# Designing an antibody around a histidine on GroES

A histidine sits in a target loop between two arginines, offering a ring that can both pack and hydrogen-bond. It belongs to the co-chaperonin GroES from Elemovirus, and our binder is an antibody Fv. All structures and binding effects here come from computer prediction, with none measured at the bench.

Target: MKVVLSNILVKEIKEDVKTSSGLYLGDGQDIKFHRGEVIEIGENVDKVNVGETIWFDRHRTYPINYQGIEYLIMGYENVVIVE

Starting design: VH: QVQLQESGPGLVKPSETLSLTCTVSGGSINADYQEWGWIRQPPGKGLEWIGSIDDRRYTYYNPSLKSRVTISVDTSKNQFSLKMNSMTAADTAVYYCARYGSGYDVETGVGTRLAFEYWGQGTLVTVSS VL: QSALTQPPSVSGAPGQRVAISCTGSSALFGAESEVHWYQQLPRTAPKLLIYGYSNRPSGVPDRFSGSQSGTSASLVITGLQPEDEADYFCQSYDFDLYRFVFGTGTKVTVL

Predicted complex (target, then binder):
């Protein structure tokens, strides 16, 4: 499978939710970010690598099943943190 | 097939707390990539999203209601719940529980994104003395 | 209070075509924000009718279709039937405010 353009393929990391120590955006709103491992990257992605753990907005993702495994497809711009 | 059913009191006094429970059958409250939500509809009016809780237990609330709403999950009963404080007559509505997700349809392989696929039958909550 | 506006009502005779518009700010339309449609028969819960602008779930007749253009979405019912008399709501997600938005609703009357 090849991911194209600026897209990334991510496998969500399903650990217990912890209180984030400082990632709040906007007045009066809590924005929740999910964690995932980068599985594949498109040719235009240059600051995120395969195998890295990222934080992203799950509402901006599209689910896909590939060979029995659930992944998320998203645009590279949806990444907010690389661990 | 997933089915949702609301339960709770149909009458609440002003200033008191509404407590509703949604029982999930035909599926798991822990299903991946799913979010479980509450939506209300005042009689003869439109739909308003109240809030939701996802499979990672993150909660999302409508900013207009956030200060008085709490959503929780009881995995042992396959249920999720709504508590809404300081009820007023303006809160009289039919309350629905619903499921949406960034998951995929197993039969088609197509992901439904941010759509409410399954709804409970709704329960009327009247706020009156 | 809703950022998606629909006509309050539309009507048509059996067999006719009706269209329901759903309009709002650009944040509610486009590549990130998809529009979905729900049918609410009298005294029942809403039912998902169209998702992602134009996709029909299994069991929805092909006389229902949806489309998107600019800052609007449209639901079309062709071959109108008496059982189509219901309220119809569009819905999107506002990525600027991080909340779900339902349209104001349209009552379809079959004459």
């Amino acid at each position: 499978m090849k991911v194209v353009l600026s897209n990334i393929l991510v496998k969500e990391i399903k650990e217990d939710v912890k209180t984030s120590s400082g990632l709040y955006l906007g007045d009066g709103q809590d924005i929740k970010f999910h964690r995932g491992e980068v599985i594949e990257i498109g040719e235009n992605v240059d600051k995120v690598n395969v195998g890295e753990t990222i934080w992203f907005d799950r509402h901006r993702t599209y689910p896909i099943n590939y060979q029995g495994i659930e992944y998320l497809i998203m645009g590279y711009e949806n990444v907010v943190i690389v661990e | 097939q997933v089915q949702l059913q609301e339960s709770g009191p149909g009458l609440v006094k002003p200033s008191e707390t509404l407590s509703l429970t949604c029982t999930v059958s035909g599926g798991s409250i822990n299903a991946d990539y799913q979010e479980w939500g509450w939506i209300r509809q005042p009689p003869g009016k439109g739909l308003e999203w109240i809030g939701s809780i996802d499979d990672r237990r993150y909660t999302y609330y409508n900013p207009s209601l956030k200060s008085r709403v709490t959503i929780s999950v009881d995995t042992s009963k396959n249920q999720f719940s709504l508590k809404m404080n300081s009820m007023t007559a303006a809160d009289t509505a039919v309350y629905y529980c619903a499921r949406y997700g960034s998951g995929y349809d197993v039969e088609t392989g197509v992901g439904t994104r941010l759509a409410f696929e399954y709804w409970g039958q709704g329960t009327l909550v009247t706020v009156s003395s | 209070q809703s950022a998606l506006t629909q006509p309050p009502s539309v009507s048509g005779a059996p067999g006719q075509r009706v269209a329901i518009s759903c309009t709002g700010s650009s944040a509610l339309f486009g590549a990130e924000s998809e529009v979905h449609w729900y049918q609410q028969l009298p005294r029942t819960a809403p039912k998902l009718l169209i998702y992602g602008y134009s996709n029909r779930p299994s069991g929805v007749p092909d006389r229902f279709s949806g489309s998107q253009s600019g800052t609007s979405a449209s639901l079309v019912i062709t071959g109108l039937q008496p059982e189509d008399e219901a309220d119809y709501f569009c819905q999107s997600y506002d990525f600027d405010l991080y909340r779900f938005v339902f349209g104001t609703g349209t009552k379809v009357t079959v004459l």

Numbering is sequential along each chain. Binder residues are marked heavy or light, and each mutant is compared with the baseline, the best design so far.

## 1. Heavy Leu114Asn

Problem: Heavy Leu114 in CDR-H3 rests against target His59. What does a polar amide do here?

Solution: It is predicted to boost binding and joins the baseline. Asn114 keeps the packing and hydrogen-bonds to the His59 backbone, although heavy Arg113 loses two hydrogen bonds. A smaller side chain may suit this spot.

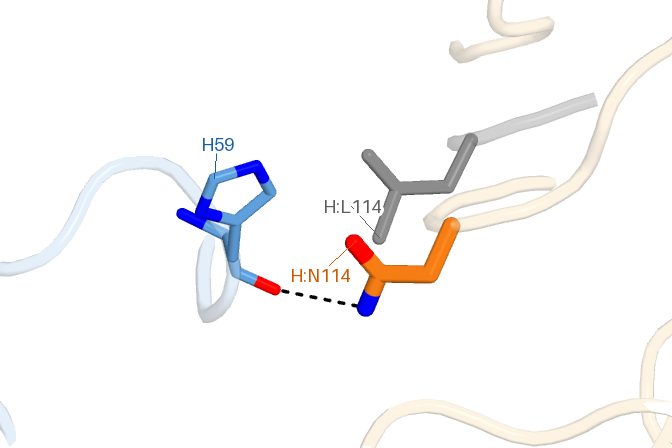
Heavy Leu114Asn beside target His59, with the old side chain gray, the new one orange and target residues blue. Dashes in these pictures mark polar contacts in a single prediction; only those that persist from model to model count as bonds in the text.

## 2. Heavy Asp54Thr / light Phe95Asp

Problem: Heavy Asp54 in CDR-H2 hydrogen-bonds to target His34 and pairs with target Arg58. Light Phe95 in CDR-L3 lies against target His59 and Arg60. How does replacing both play out?

Solution: Predicted binding weakens sharply. Thr54 merely packs on His34, and Asp95 finds no stable partner. Losing the salt bridge, the nonpolar packing or both could be responsible.

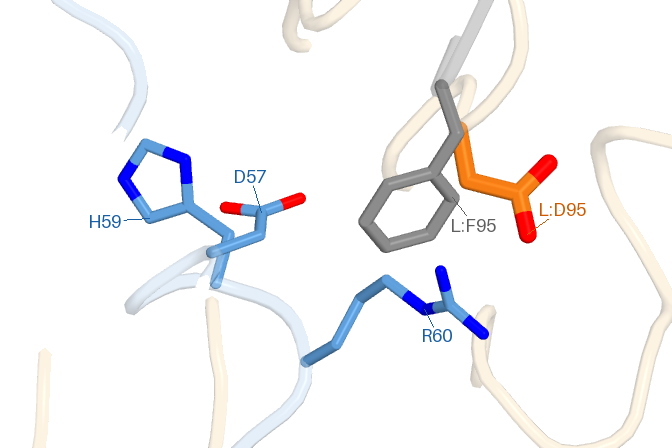
Light Phe95Asp with target Asp57, His59 and Arg60.

## 3. Light Glu34Phe

Problem: Light Glu34 in CDR-L1 hydrogen-bonds to target Tyr62. How does a ring compare?

Solution: The edit is predicted to diminish binding. Phe34 only grazes Tyr62, apparently giving up a hydrogen bond for little packing in return.

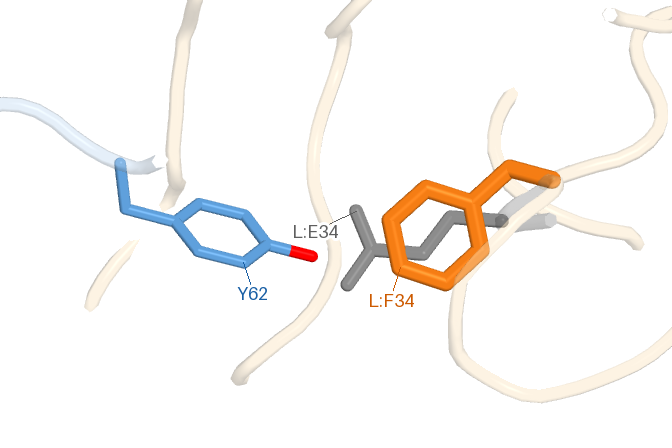
Light Glu34Phe beside target Tyr62.

## 4. Heavy Tyr60Ala

Problem: Heavy Tyr60 in CDR-H2 packs against target Lys32 and His59 and hydrogen-bonds to target His34. What follows from trimming it?

Solution: Binding is predicted to weaken. Ala60 holds none of these contacts, and heavy Ser102 slips off target Pro63. A methyl group is probably too short to span the site.

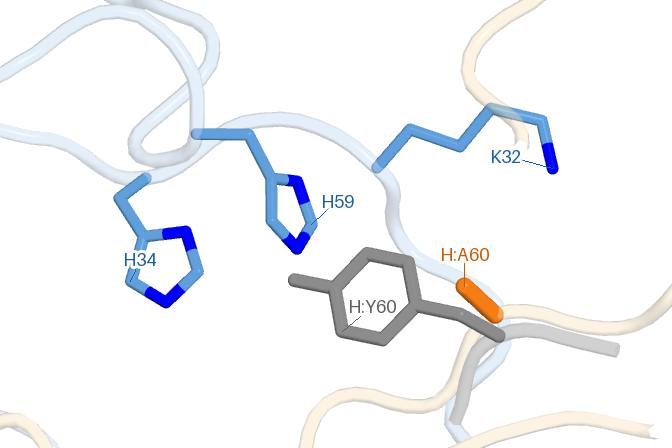
Heavy Tyr60Ala with target Lys32, His34 and His59.

## 5. Light Glu32Asp/Leu97Phe

Problem: Light Glu32 in CDR-L1 forms a salt bridge with target Arg60 but lies near the like-charged target Glu77. Light Leu97 in CDR-L3 has no lasting contact. What do a shorter acid and a ring bring?

Solution: Together they are predicted to strengthen binding, and both are carried forward. Asp32 keeps the bridge and packs against Arg60, while Phe97 brushes target Gln29. Less repulsion from Glu77 might contribute, but that proximity returns in later models, and neither edit is tested alone.

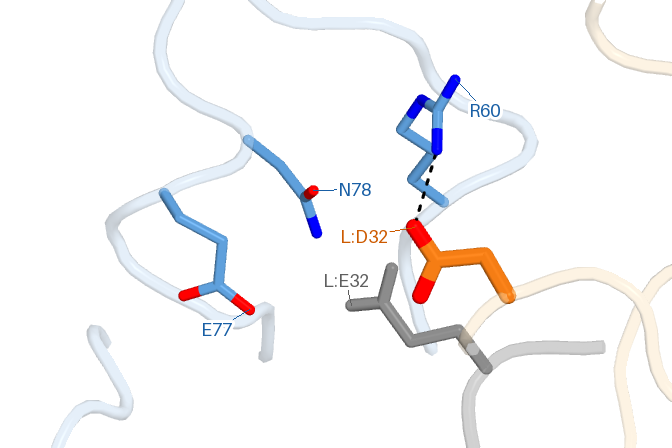
Light Glu32Asp with target Arg60, Glu77 and Asn78.

## 6. Heavy Glu35Tyr/Tyr58Trp

Problem: Heavy Glu35 in CDR-H1 hydrogen-bonds to target His59. Heavy Tyr58 in CDR-H2 packs on target Lys32 and His34 and bonds to the target Phe33 backbone. What does extra bulk do?

Solution: Predicted binding hardly moves, so the baseline stands. Tyr35 packs on His59 and hydrogen-bonds to target Arg58, while Trp58 drops the backbone bond but reaches target Ser20 and Ser21. Heavy Tyr33 loses contacts, so gains and losses may cancel.

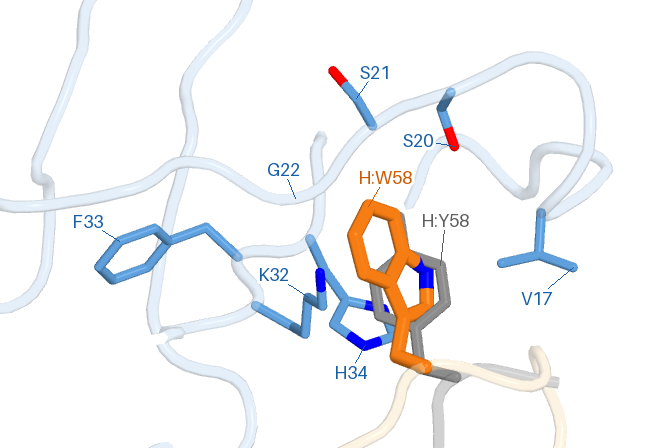
Heavy Tyr58Trp with target Ser20, Ser21, Lys32, Phe33 and His34.

## 7. Light Phe100Glu

Problem: Light Phe100 in CDR-L3 just grazes target His59. What happens with an acid there?

Solution: This mutant is predicted to diminish binding. Glu100 touches His59 just as faintly, so its direct contact explains little. The ring may support the surrounding binder loops.

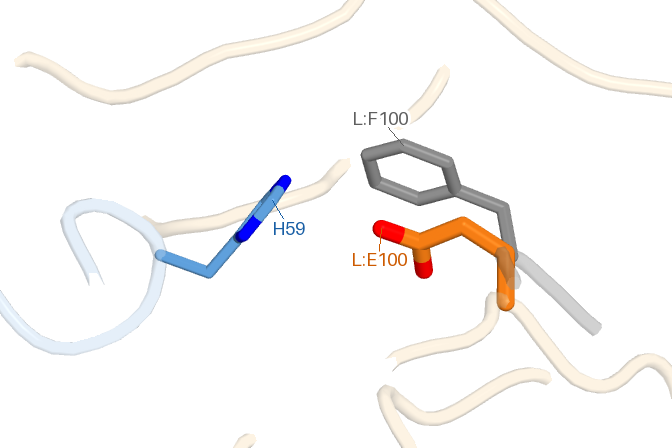
Light Phe100Glu near target His59.

## 8. Heavy Ser102Arg / light Phe100Asn

Problem: Heavy Ser102 in CDR-H3 sits against target Pro63, and light Phe100 skims target His59. How do arginine and asparagine fare?

Solution: The pair is predicted to weaken binding greatly. Arg102 scarcely meets Pro63, Asn100 loses touch, and the binder shifts, breaking the bond from heavy Glu35 to His59. Crowding by arginine or loss of the ring could be the cause.

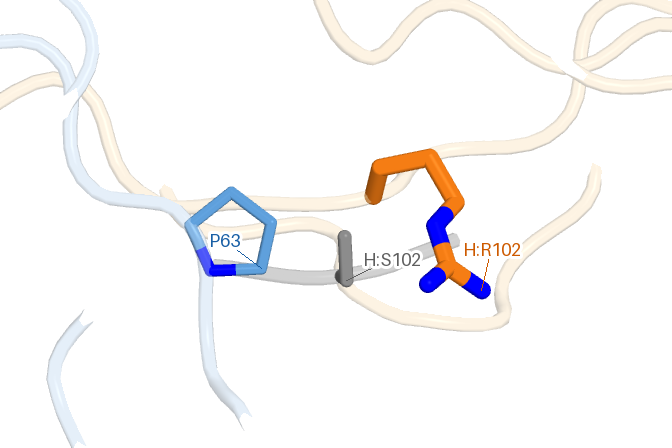
Heavy Ser102Arg beside target Pro63.

## 9. Heavy Asn114Gly / light Tyr98Asp

Problem: Heavy Asn114 packs on target His59 and bonds to its backbone, while light Tyr98 in CDR-L3 leans on target Ile31. What do smaller residues do?

Solution: Predicted binding stays about level, and neither edit is kept. Both positions lose steady contact with the target. The asparagine's hydrogen bond therefore looks dispensable, and its earlier benefit may owe more to removing leucine.

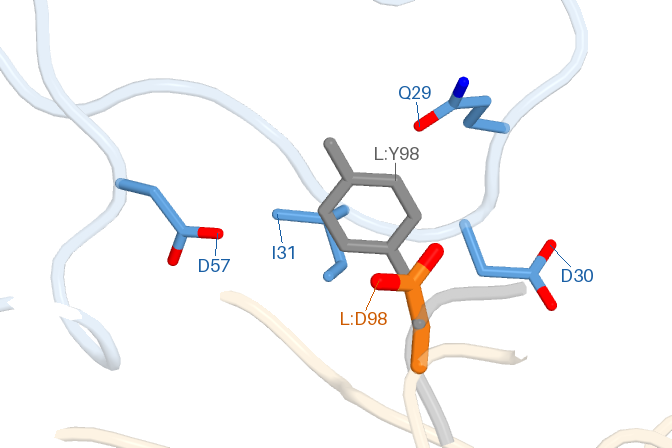
Light Tyr98Asp with target Gln29, Asp30, Ile31 and Asp57.

## 10. Heavy Gln34Glu/Asn114Tyr

Problem: Heavy Gln34 in CDR-H1 brushes target Arg58, and heavy Asn114 holds target His59. What comes of an acid and a large ring?

Solution: Binding is predicted to diminish steeply. Glu34 makes no lasting contact, Tyr114 keeps the backbone bond without the packing, and the binder repositions. Excess bulk at 114 would fit the other variants there, though Glu34 may share the blame.

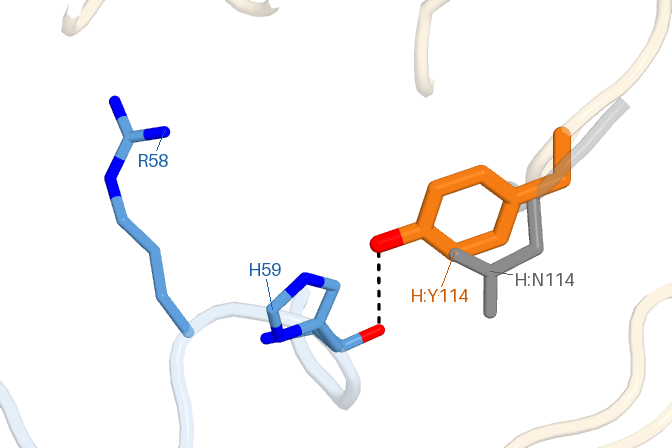
Heavy Asn114Tyr with target Arg58 and His59.

## 11. Heavy Gly111Pro / light Phe95Ile

Problem: Heavy Gly111 in CDR-H3 hardly reaches target Tyr62, while light Phe95 covers target His59 and Arg60. What do proline and isoleucine change?

Solution: They are predicted to boost binding, and both enter the baseline. Pro111 packs against Tyr62, Ile95 retains Arg60, and heavy Tyr104 gains a hydrogen bond to the target Pro63 backbone. Proline may stiffen the loop while isoleucine preserves nonpolar contact, but their shares cannot be separated.

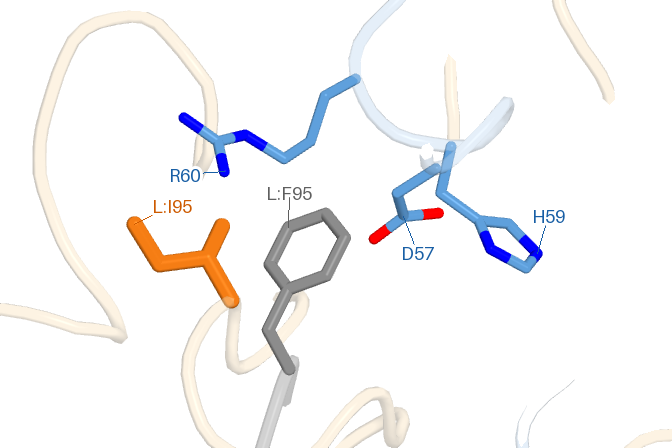
Light Phe95Ile with target Asp57, His59 and Arg60.

## 12. Heavy Arg57Lys / light Tyr98Arg

Problem: Heavy Arg57 in CDR-H2 skims target Val17, and light Tyr98 now rests on target Phe33 and Asp57. What is the effect of lysine and arginine?

Solution: The prediction is essentially unchanged, as is the baseline. Lys57 has no stable contact, while Arg98 packs on target Ile31 and Phe33 and forms a salt bridge with Asp57. Heavy Arg113 loses its hydrogen bond to target Tyr62, perhaps offsetting that bridge.

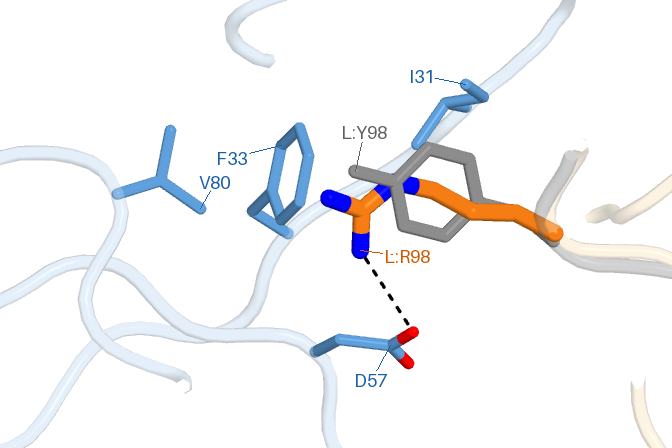
Light Tyr98Arg with target Ile31, Phe33, Asp57 and Val80.

## 13. Heavy Tyr58Arg

Problem: Heavy Tyr58 lies against target Lys32 and His34. How does a long, positive side chain compare?

Solution: It is predicted to leave binding much the same and is not retained. Arg58 of the heavy chain packs on target Ile31 and His34 and bonds to the target Phe33 backbone. This position seems to accept various large residues.

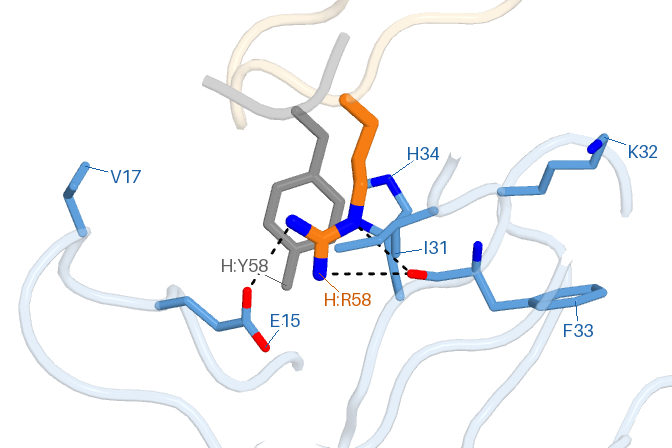
Heavy Tyr58Arg with target Ile31, Lys32, Phe33 and His34.

## 14. Heavy Asp32Tyr/Asp54Tyr

Problem: Heavy Asp32 in CDR-H1 pairs with target Lys14, close to the like-charged target Glu70. Heavy Asp54 binds target His34 and Arg58. What if both become tyrosine?

Solution: This is predicted to weaken binding. Tyr32 loses contact, while Tyr54 hydrogen-bonds to target Glu12 and Lys14 and packs on His34 and Arg58. Other heavy-chain acids form replacement salt bridges, but heavy Tyr33 loses packing, suggesting that the rearranged patch fits less well.

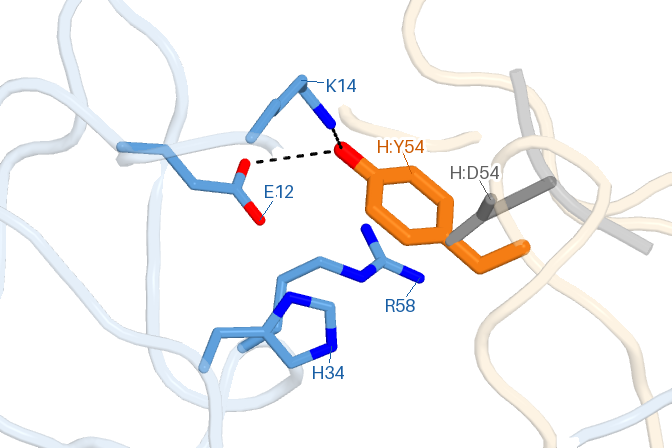
Heavy Asp54Tyr with target Glu12, Lys14, His34 and Arg58.

## 15. Heavy Asp55Arg/Tyr100Arg

Problem: Heavy Asp55 in CDR-H2 forms a salt bridge with target Arg58, and heavy Tyr100 in CDR-H3 grazes target His59. What do two arginines do?

Solution: Predicted binding diminishes. Arg55 pairs with target Glu70 but approaches target Lys14, Arg100 sits near target Arg58, and heavy Asp32 loses its bridge to Lys14. Repulsion between positive charges plausibly outweighs the new pairing.

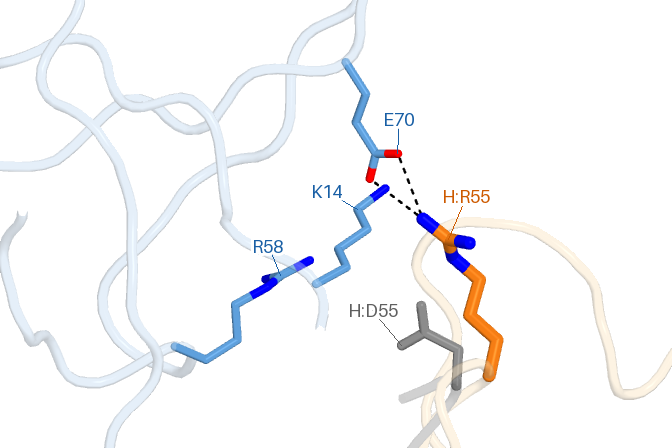
Heavy Asp55Arg with target Lys14, Arg58 and Glu70.

## What the target wants

The best design carries heavy Gly111Pro/Leu114Asn and light Glu32Asp/Phe95Ile/Leu97Phe. It is predicted to bind far more strongly than the start, with a confidently modelled interface.

Final design: VH: QVQLQESGPGLVKPSETLSLTCTVSGGSINADYQEWGWIRQPPGKGLEWIGSIDDRRYTYYNPSLKSRVTISVDTSKNQFSLKMNSMTAADTAVYYCARYGSGYDVETGVPTRNAFEYWGQGTLVTVSS VL: QSALTQPPSVSGAPGQRVAISCTGSSALFGADSEVHWYQQLPRTAPKLLIYGYSNRPSGVPDRFSGSQSGTSASLVITGLQPEDEADYFCQSYDIDFYRFVFGTGTKVTVL

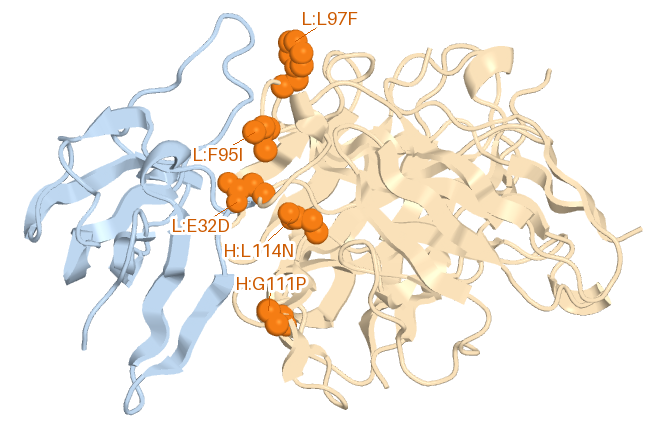
The final complex, with the target pale blue, the binder pale orange and side chains that differ from the start as orange spheres.

The predictions favor acids facing the target's positive residues: heavy Asp32 at Lys14, heavy Asp54 and Asp55 at Arg58, and light Asp32 at Arg60. Around target His59, they favor rings at heavy 60 and light 100 and a small residue at heavy 114. Target Tyr62 suits a hydrogen-bond partner at light 34. Proline at heavy 111 and nonpolar isoleucine at light 95 are favored as a pair, while heavy 58 and light 98 appear tolerant.

They disfavor trimming heavy Tyr60 or replacing light Phe100 with a polar residue. On evidence from paired edits, they also argue against removing those heavy-chain acids, adding positive charge near target Lys14 and Arg58, placing an acid at light 95, and adding bulk at heavy 102 or 114.